# Supplementary Note: Nanobody Recognition of an Acidic Strand on a DUF4362 Domain

The target is a DUF4362 domain-containing protein from Bacillaceae, and the chain shown may be only one domain of it. The binder is a nanobody (VHH). All structures and all effects on binding described here are computed, taken from a structure prediction model's scoring of the interface; none is measured.

Target sequence: MIKIKKTSKLLGTVDMHGDIENIDRFKKFINNFDKGQKDSIRVIRYTTEGDPVLRDLEYDGEAIISTFDTRRDKYGKGSINTATCESIEEVETAERTDYLLDDCENIADHTILVIWK

Starting nanobody, the first parent sequence: QVQLQESGGGLVQAGGSLRLSCAASGHTLSGFTVGWFRQAPGKEREFVGAIKRGSDETSYADSVKDRFTISRDNAKNTVYLEMNNLKPEDTAVYYCAAARRLLSDRYPPENFAYWGQGTQVTVSS

Structure prediction before any mutation:
């Protein structure tokens, strides 16, 4: 737990069932994407059972490569899905903001992060 | 790296029509959400309308709905704002803005990374 949090704080954003650690790193990634500046980030989300699922995003200034790694989720078979996406969608409602990968090839799960409020 | 320039502003009588253009250089607009904003003297910049990346779906502020139309011409790398039945309260500096993100629900100015310099529209009675 503490080791994972320290690693995620240095390398990316962690979503603990809606309690998001290091959200400023995610906002920096979005800002870099908006400006066409390359960046990369790891977003770690936890299942209800406490297993981490990892999404690595690499933006090269033209496309986003998403690597979604569920091999640590003990309730599924586990897999790695790599997708190429052109953009990010922001869907804001009164309850939450969803950040989704947009215009993708070979994607299994579009959700990057959900921010409640 | 993306440069936007508005044109087509000017003086028009109430009830008249005007078409603004937002031309881009340095990059194609086809992959961008393009928004139109306006700012009257002493007021905050307000959303007018947008055309989404990909689908070209359009959205409009209630105050301009059914009077304004946004369209995209990818061959000319230009987005248009066609304004009909203009009213004195439409008087403002009009800005186009572009975002790499698909914006689906709200269009806050901070989500747009690229802005034009603005073009004045004045509607006289």
């Amino acid at each position: 737990m503490i080791k994972i949090k320290k690693t995620s704080k240095l390398l990316g954003t962690v979503d603990m069932h809606g309690d998001i650690e290091n959200i400023d790193r995610f906002k920096k990634f979005i800002n870099n994407f908006d400006k066409g500046q390359k960046d990369s980030i790891r977003v770690i989300r936890y299942t209800t059972e406490g297993d981490p699922v990892l999404r690595d995003l690499e933006y090269d200034g033209e496309a986003i490569i998403s690597t979604f790694d569920t091999r640590r989720d003990k309730y599924g078979k586990g897999s790695i899905n790599t997708a190429t996406c052109e953009s990010i969608e922001e869907v804001e409602t009164a309850e939450r903001t969803d950040y989704l990968l947009d215009d993708c090839e070979n994607i299994a799960d579009h959700t990057i992060l959900v921010i409640w409020k | 790296q993306v440069q936007l320039q508005e044109s087509g502003g000017g003086l028009v009588q109430a009830g008249g029509s005007l078409r603004l253009s937002c031309a881009a250089s340095g990059h194609t607009l086809s992959g961008f959400t393009v928004g139109w904003f306006r700012q009257a003297p002493g007021k905050e910049r307000e959303f007018v309308g947008a055309i989404k990346r990909g689908s070209d779906e359009t959205s409009y502020a209630d105050s301009v709905k059914d009077r304004f139309t946004i369209s995209r011409d990818n061959a000319k790398n230009t987005v248009y704002l066609e304004m009909n039945n203009l009213k004195p309260e439409d008087t403002a500096v009009y800005y186009c803005a572009a975002a790499r993100r698909l914006l689906s629900d709200r269009y806050p100015p901070e989500n747009f990374a690229y802005w034009g310099q603005g073009t004045q529209v004045t509607v006289s009675s």

Residues are numbered sequentially along each chain shown.

## The chemical problem of the site

The site centres on a target strand running from Glu86 to Thr93 and rich in acid: Glu86, Glu89, Glu90 and Glu92. Asp102 and Asp103 add negative charge on one side. Nearby, a helix offers a greasy patch, Ile30 and Phe33, next to Asp34 and Lys35. A binder must therefore answer dense negative charge, use a small hydrophobic surface and satisfy the exposed backbone of a strand.

In the starting model, CDR2 contributes Arg53, which forms salt bridges with target Asp102 and Asp103. CDR3 does the rest: Arg101 lies over Ile30, Phe33 and Ile88 while pairing with Asp34 and Glu90, Leu102 and Ser104 make backbone hydrogen bonds with the strand, and Arg106 pairs with Glu92.

## The CDR3 arm along the strand and helix

The first mutant combines four CDR3 mutations: R101W, L102H, S104H and R106G. It ranks far worse than the parent sequence, which stays in place. The model no longer places the loop with confidence, so the new contacts cannot be read. In the parent, Arg101 and Arg106 both pair with target acids, and losing positive charge at Arg101 is a plausible contributor, though four simultaneous changes cannot be separated.

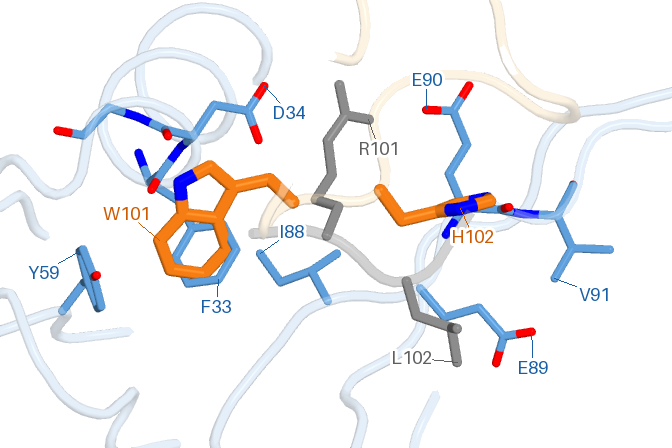
R101W and L102H, with the mutant laid onto the parent pose; old side chains are gray, new ones orange and target residues blue, including Phe33, Asp34, Ile88 and Glu90. Throughout, dashed lines are the polar contacts of just the one model drawn; the discussion ignores those that don't recur across predictions.

The second mutant carries R106I and Y114Q, both in CDR3. Predicted binding is far weaker, and neither mutation is kept. The parent's Arg106 forms a salt bridge with target Glu92, and its Tyr114 side chain hydrogen-bonds to the backbone of Lys35. With no reliable pose for the mutant, the contacts do not show which replacement matters more.

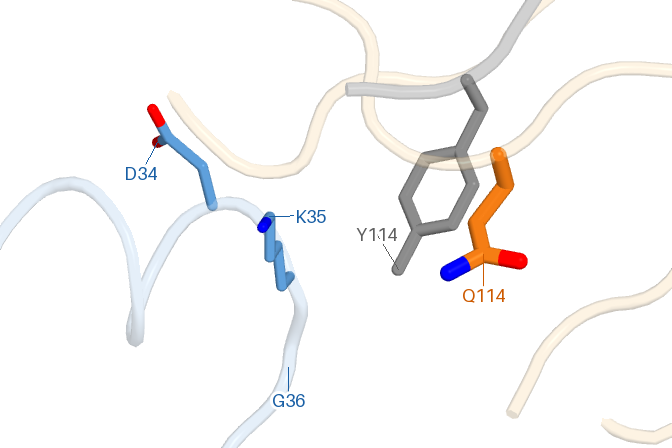
Y114Q beside target residues Asp34, Lys35 and Gly36.

Next come L103K and R106G. The modelled interface deteriorates badly, and the parent sequence is retained. Residue 103 only grazes target Glu90, as leucine or as lysine. Gly106 loses all steady contact with the target, including the salt bridge to Glu92, and packing by Arg100 on Asp34 and by Leu102 on Asp102 also disappears. Glycine has no side chain with which to replace what Arg106 did, which may be part of the cost; the share due to L103K is unknown.

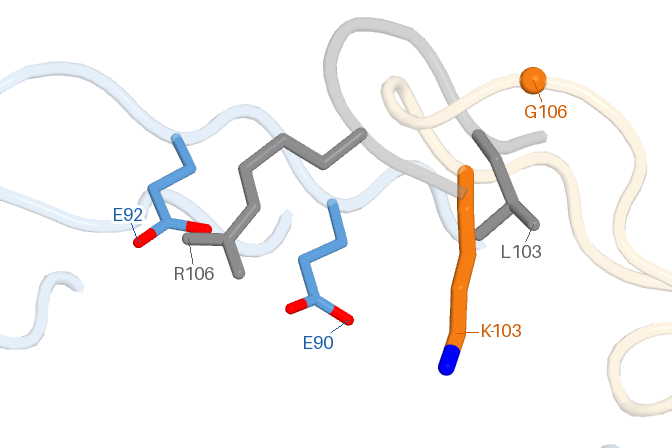
L103K and R106G near target residues Glu90 and Glu92.

A single mutation, A113Y, follows near the end of CDR3. It ranks about level with the parent sequence and is not adopted. Ala113 rests against target Asp34, whereas Tyr113 rests against Lys35 instead. Arg106 meanwhile loses its packing on Glu92. One modest contact is exchanged for another, which may be why the larger aromatic ring brings no net predicted gain.

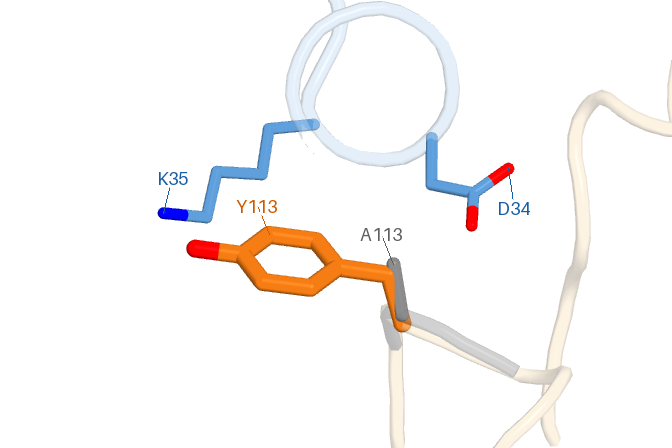
A113Y beside target residues Asp34 and Lys35.

Another four-fold mutant joins R101S, L102Y, R106K and Y114K. It is predicted to weaken binding severely, so the parent sequence remains. Once again the loop has no trustworthy placement. Lysine at 106 preserves the positive charge there, but serine at 101 is small and uncharged, and cannot reproduce Arg101's salt bridges with target Asp34 and Glu90. That loss may contribute, as it may in the R101W mutant, but neither mutant isolates it.

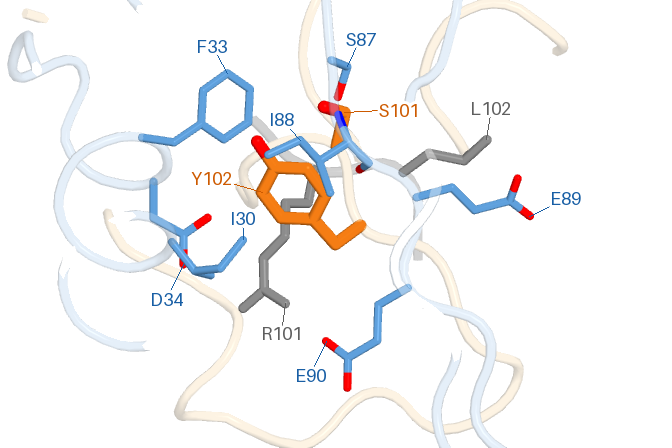
R101S and L102Y, with the mutant laid onto the parent pose, near target residues Phe33, Asp34, Ile88 and Glu90.

## The basic side chains of CDR2 and the CDR3 base

G54K in CDR2 is paired with N111K in CDR3. The modelled interface improves, and both mutations enter the parent sequence. Gly54 makes no steady contact, while Lys54 forms salt bridges with target Glu86 and Asp103. Asn111 has a hydrogen bond to Glu90; Lys111 packs on that residue and forms salt bridges with both Glu90 and Glu92. Two added positive charges facing acids offer a natural explanation, although the pair is not tested separately.

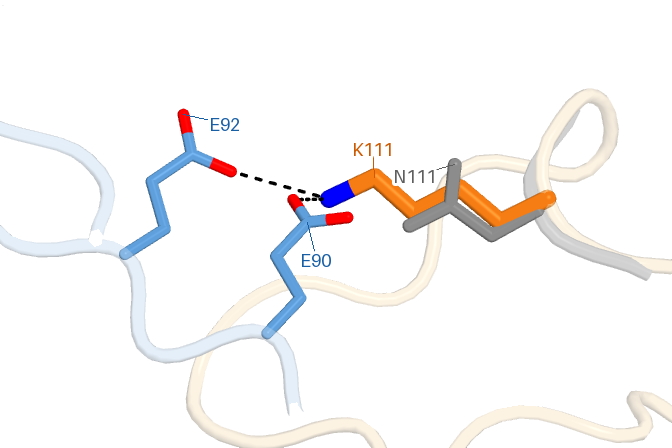
N111K beside target residues Glu90 and Glu92.

The R53T mutant changes CDR2 alone. It ranks worse, and Arg53 stays. In the current parent, Arg53 packs on target Ser87 and forms salt bridges with Glu86, Asp102 and Asp103; Thr53 keeps no steady contact. Lys52 gains a salt bridge with Glu89, and there is some new packing by Lys54 and Leu102, but Arg101 loses its packing on Ile88. The likely reason for the decline is that threonine, short and uncharged, cannot answer three acids.

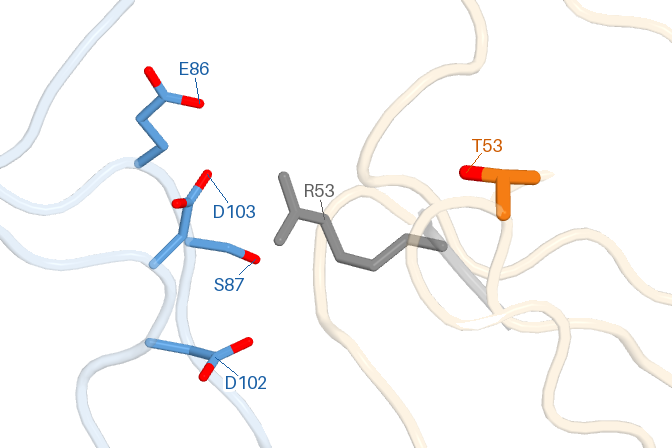
R53T among target residues Glu86, Ser87, Asp102 and Asp103.

## The strand-pairing segment of CDR3

L102T is made alone. Predicted binding is stronger, and Thr102 joins the parent sequence. The backbone hydrogen bonds between residue 102 and target Ile88 and Glu90 survive, as does packing on Glu89. What changes is the contact with Asp102: leucine merely packs there, whereas threonine forms a hydrogen bond. Lys52 also gains a salt bridge with Glu89, and Arg53 packs on Asp103. A small polar side chain probably suits this acidic spot better than a greasy one.

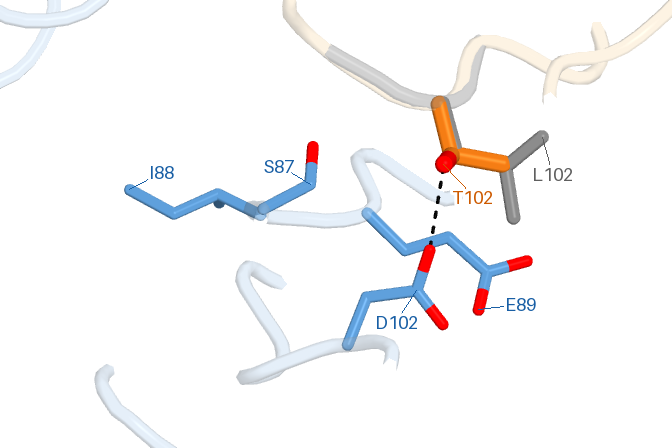
L102T near target residues Ser87, Ile88, Glu89 and Asp102.

Four mutations then arrive together: K52R in CDR2, with A99V, D105G and R106L in CDR3. The mutant ranks better, and all four are carried forward. Arg52 keeps the salt bridge with target Glu89, and Val99 just reaches Asp34. Gly105 removes an acid that packed against Glu92. Leu106 gives up Arg106's salt bridge with Glu92 and its proximity to the like-charged Lys117, but gains backbone hydrogen bonding with Glu92 and packing on Thr93. Ser104 pairs with the backbone of both Glu90 and Glu92, and Leu103 now packs on Glu90; packing by Arg53 on Asp103 and Arg100 on Gly36 is lost. Relief of acid-acid repulsion at 105 may help, but no single mutation can claim the gain.

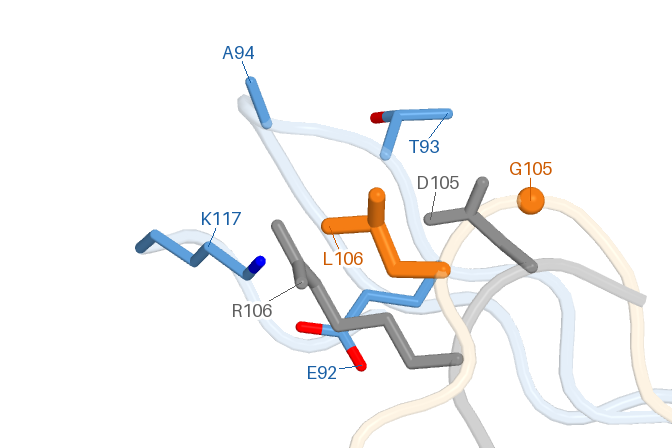
R106L and D105G near target residues Glu92, Thr93, Ala94 and Lys117.

S30N in CDR1 is combined with S104T in CDR3. Predicted binding is essentially unchanged, and the parent sequence stands. Residue 30 has no steady contact in either form. Thr104 retains the backbone pairing with target Glu90 and Glu92, adds a hydrogen bond to Glu89 and packs on Val91, while Leu106 loses its backbone bond with Glu92. The gains and the loss may offset each other.

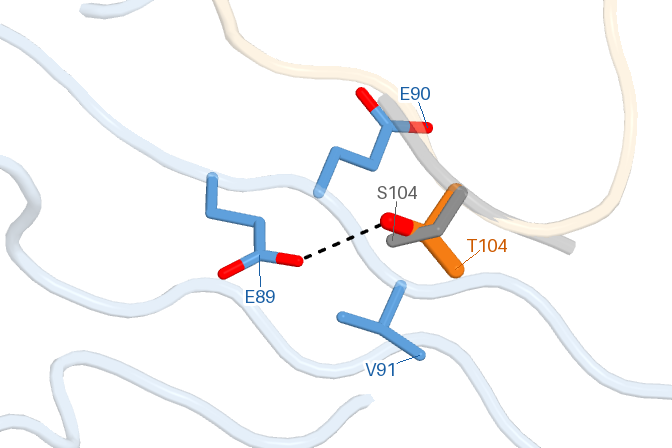
S104T beside target residues Glu89, Glu90 and Val91.

L103N is another single mutation. It ranks far worse, leaving the parent sequence as it was. Asn103 still packs on target Glu90, so the direct contact does not account for the size of the drop. Around it, Thr102 loses its hydrogen bond to Asp102, and both Ser104 and Leu106 lose backbone pairing with Glu92, although the Ser104 side chain finds a hydrogen bond to that backbone. Replacing a hydrophobic residue with a polar one may disfavour the loop's modelled arrangement.

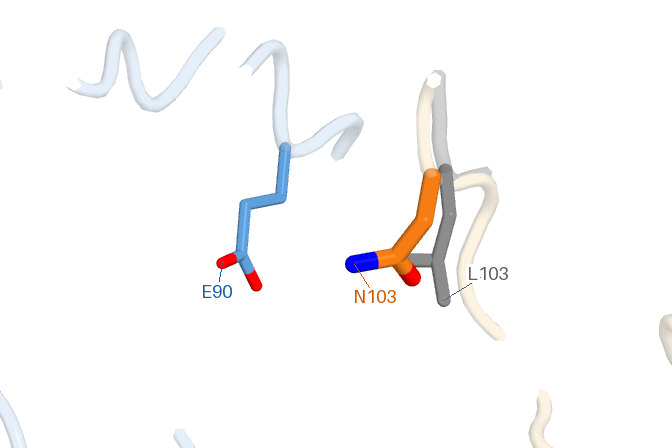
L103N beside target residue Glu90.

The next mutant brings together T102D and S104G. The modelled interface deteriorates, and neither change is accepted. Both residues preserve their backbone hydrogen bonds with the strand. Asp102 of the binder, however, sits close to Glu89 and Asp102 of the target, and the hydrogen bond from Thr102 is gone. Arg100 gains a hydrogen bond to Tyr59, while Lys54 loses its salt bridge with Glu86. Repulsion between like charges is a reasonable suspect, with the role of S104G still open at this point.

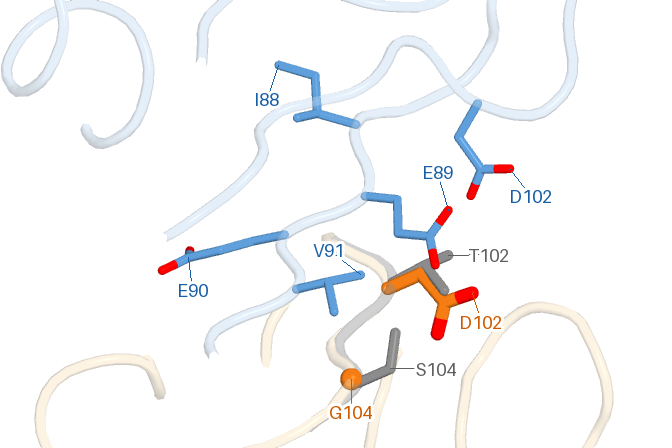
T102D and S104G near target residues Ile88, Glu89, Glu90 and Asp102.

R100N and S104H are tested as a pair. The mutant ranks on a par with the parent sequence, which is kept. Asn100 maintains both packing on target Phe33 and the hydrogen bond from its backbone to Ser87. His104 adds a hydrogen bond to Glu89 and packing on Glu89 and Val91, yet Arg52 loses its salt bridge with Glu89. The extra contacts may simply compensate for the lost one.

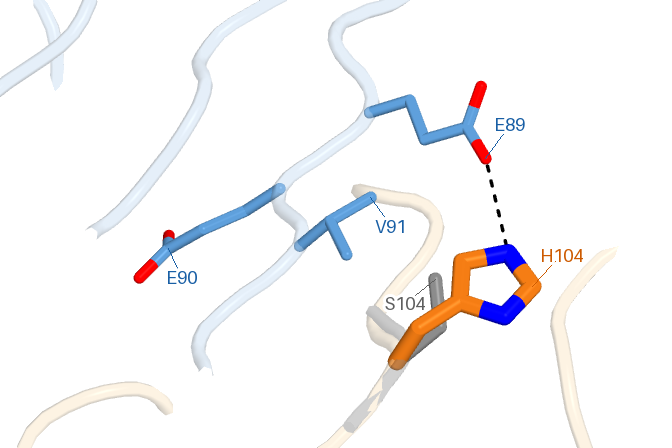
S104H beside target residues Glu89, Glu90 and Val91.

S104G now appears on its own. Predicted binding holds steady, and the parent sequence does not change. Gly104 keeps the backbone pairing with target Glu90 and Glu92, the only steady contact Ser104 had, which plausibly explains the neutral result. It also suggests that T102D accounts for most of the decline when the two are combined.

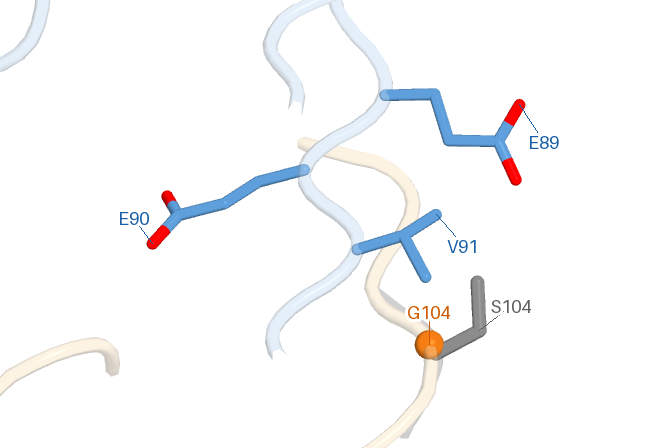
S104G beside target residues Glu89, Glu90 and Val91.

## The acidic ridge, from CDR2 to the CDR3 tip

K54G, T102L, G105D and L106R together return four positions to their starting residues. Predicted binding is much weaker, and the parent sequence is preserved. Gly54 loses the salt bridges with target Glu86 and Asp103, Leu102 packs on Asp102 instead of hydrogen-bonding to it, and neither Asp105 nor Arg106 keeps steady contact. Arg53 also loses its salt bridges with Glu86 and Asp103, and Leu103 its packing on Glu90. New contacts from Arg53, Ala113 and Tyr114 do not make up the difference. Less positive charge facing the acids at CDR2 may contribute, but the four effects remain entangled.

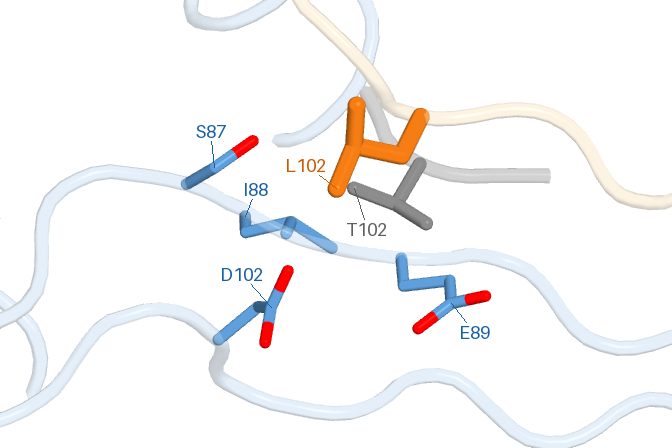
T102L near target residues Ser87, Ile88, Glu89 and Asp102.

P108E and Y114G alter two further CDR3 positions. The mutant is predicted to bind about as well as the parent sequence, and it is not adopted. Glu108 comes close to the like-charged target Glu92, while Gly114 loses the hydrogen bond that the Tyr114 side chain made to the backbone of Asp34. Both changes look unfavourable, so the contacts do not explain the level result.

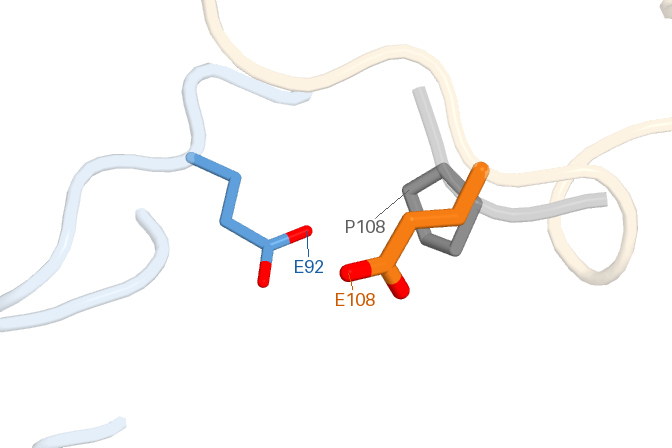
P108E beside target residue Glu92.

T102Y returns to the strand-pairing segment as a single mutation. It ranks worse, and Thr102 is retained. Tyr102 keeps the backbone hydrogen bonds with target Ile88 and Glu90 and the packing on Glu89, but the hydrogen bond to Asp102 is lost, as is Arg52's salt bridge with Glu89. The bulky aromatic ring may fit this position less well than compact threonine.

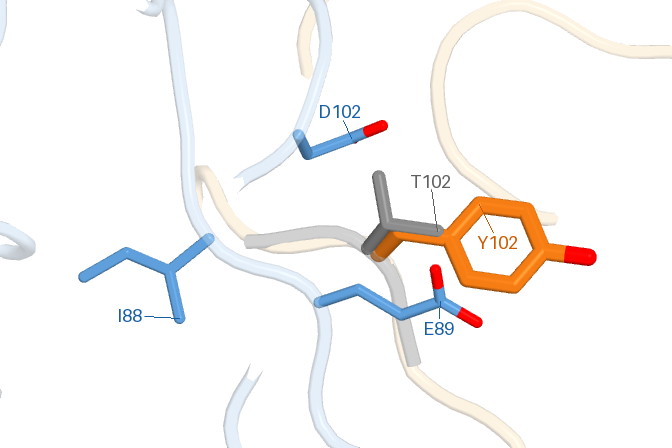
T102Y near target residues Ile88, Glu89 and Asp102.

## The complete interface

The best-ranked sequence combines K52R, G54K, A99V, L102T, D105G, R106L and N111K. Its predicted binding is far stronger than that of the starting nanobody, and its interface is modelled with confidence.

Best-ranked nanobody: QVQLQESGGGLVQAGGSLRLSCAASGHTLSGFTVGWFRQAPGKEREFVGAIRRKSDETSYADSVKDRFTISRDNAKNTVYLEMNNLKPEDTAVYYCAAVRRTLSGLYPPEKFAYWGQGTQVTVSS

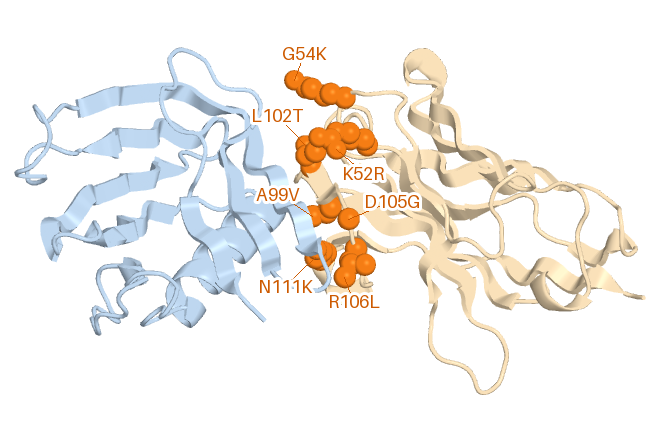
The whole complex, with the target in pale blue, the binder in pale orange and the side chains that differ from the start as orange spheres.

## What this target wants from a binder

The predictions favor positive charge placed opposite the target's acids. At CDR2, Arg53 has the clearest support, since threonine alone weakens predicted binding. Lys54 and Lys111 are favored as a pair. Arg101 joins the helix patch to the acidic strand and is probably valuable, but it is replaced only in mutants with several changes.

Along the strand, position 102 favors a small polar side chain: threonine outranks leucine and tyrosine in single mutations, and aspartate fares poorly alongside a glycine at 104 that is neutral by itself. Position 103 favors leucine over asparagine. Position 104 works mainly through its backbone and tolerates serine, glycine, and, in combination, threonine or histidine. Gly105 and Leu106 belong to a favorable group, but their separate worth is unresolved.

Elsewhere there is latitude. Asparagine at 100 and glycine at 114 are tolerated in combination, as is tyrosine at 113 on its own. The main things to avoid are an acid at 102, loss of the basic residue at 53 and a polar replacement for Leu103. Acid near Glu92 deserves caution rather than a ban, because Glu108 has no evident predicted cost in its pairing with Y114G.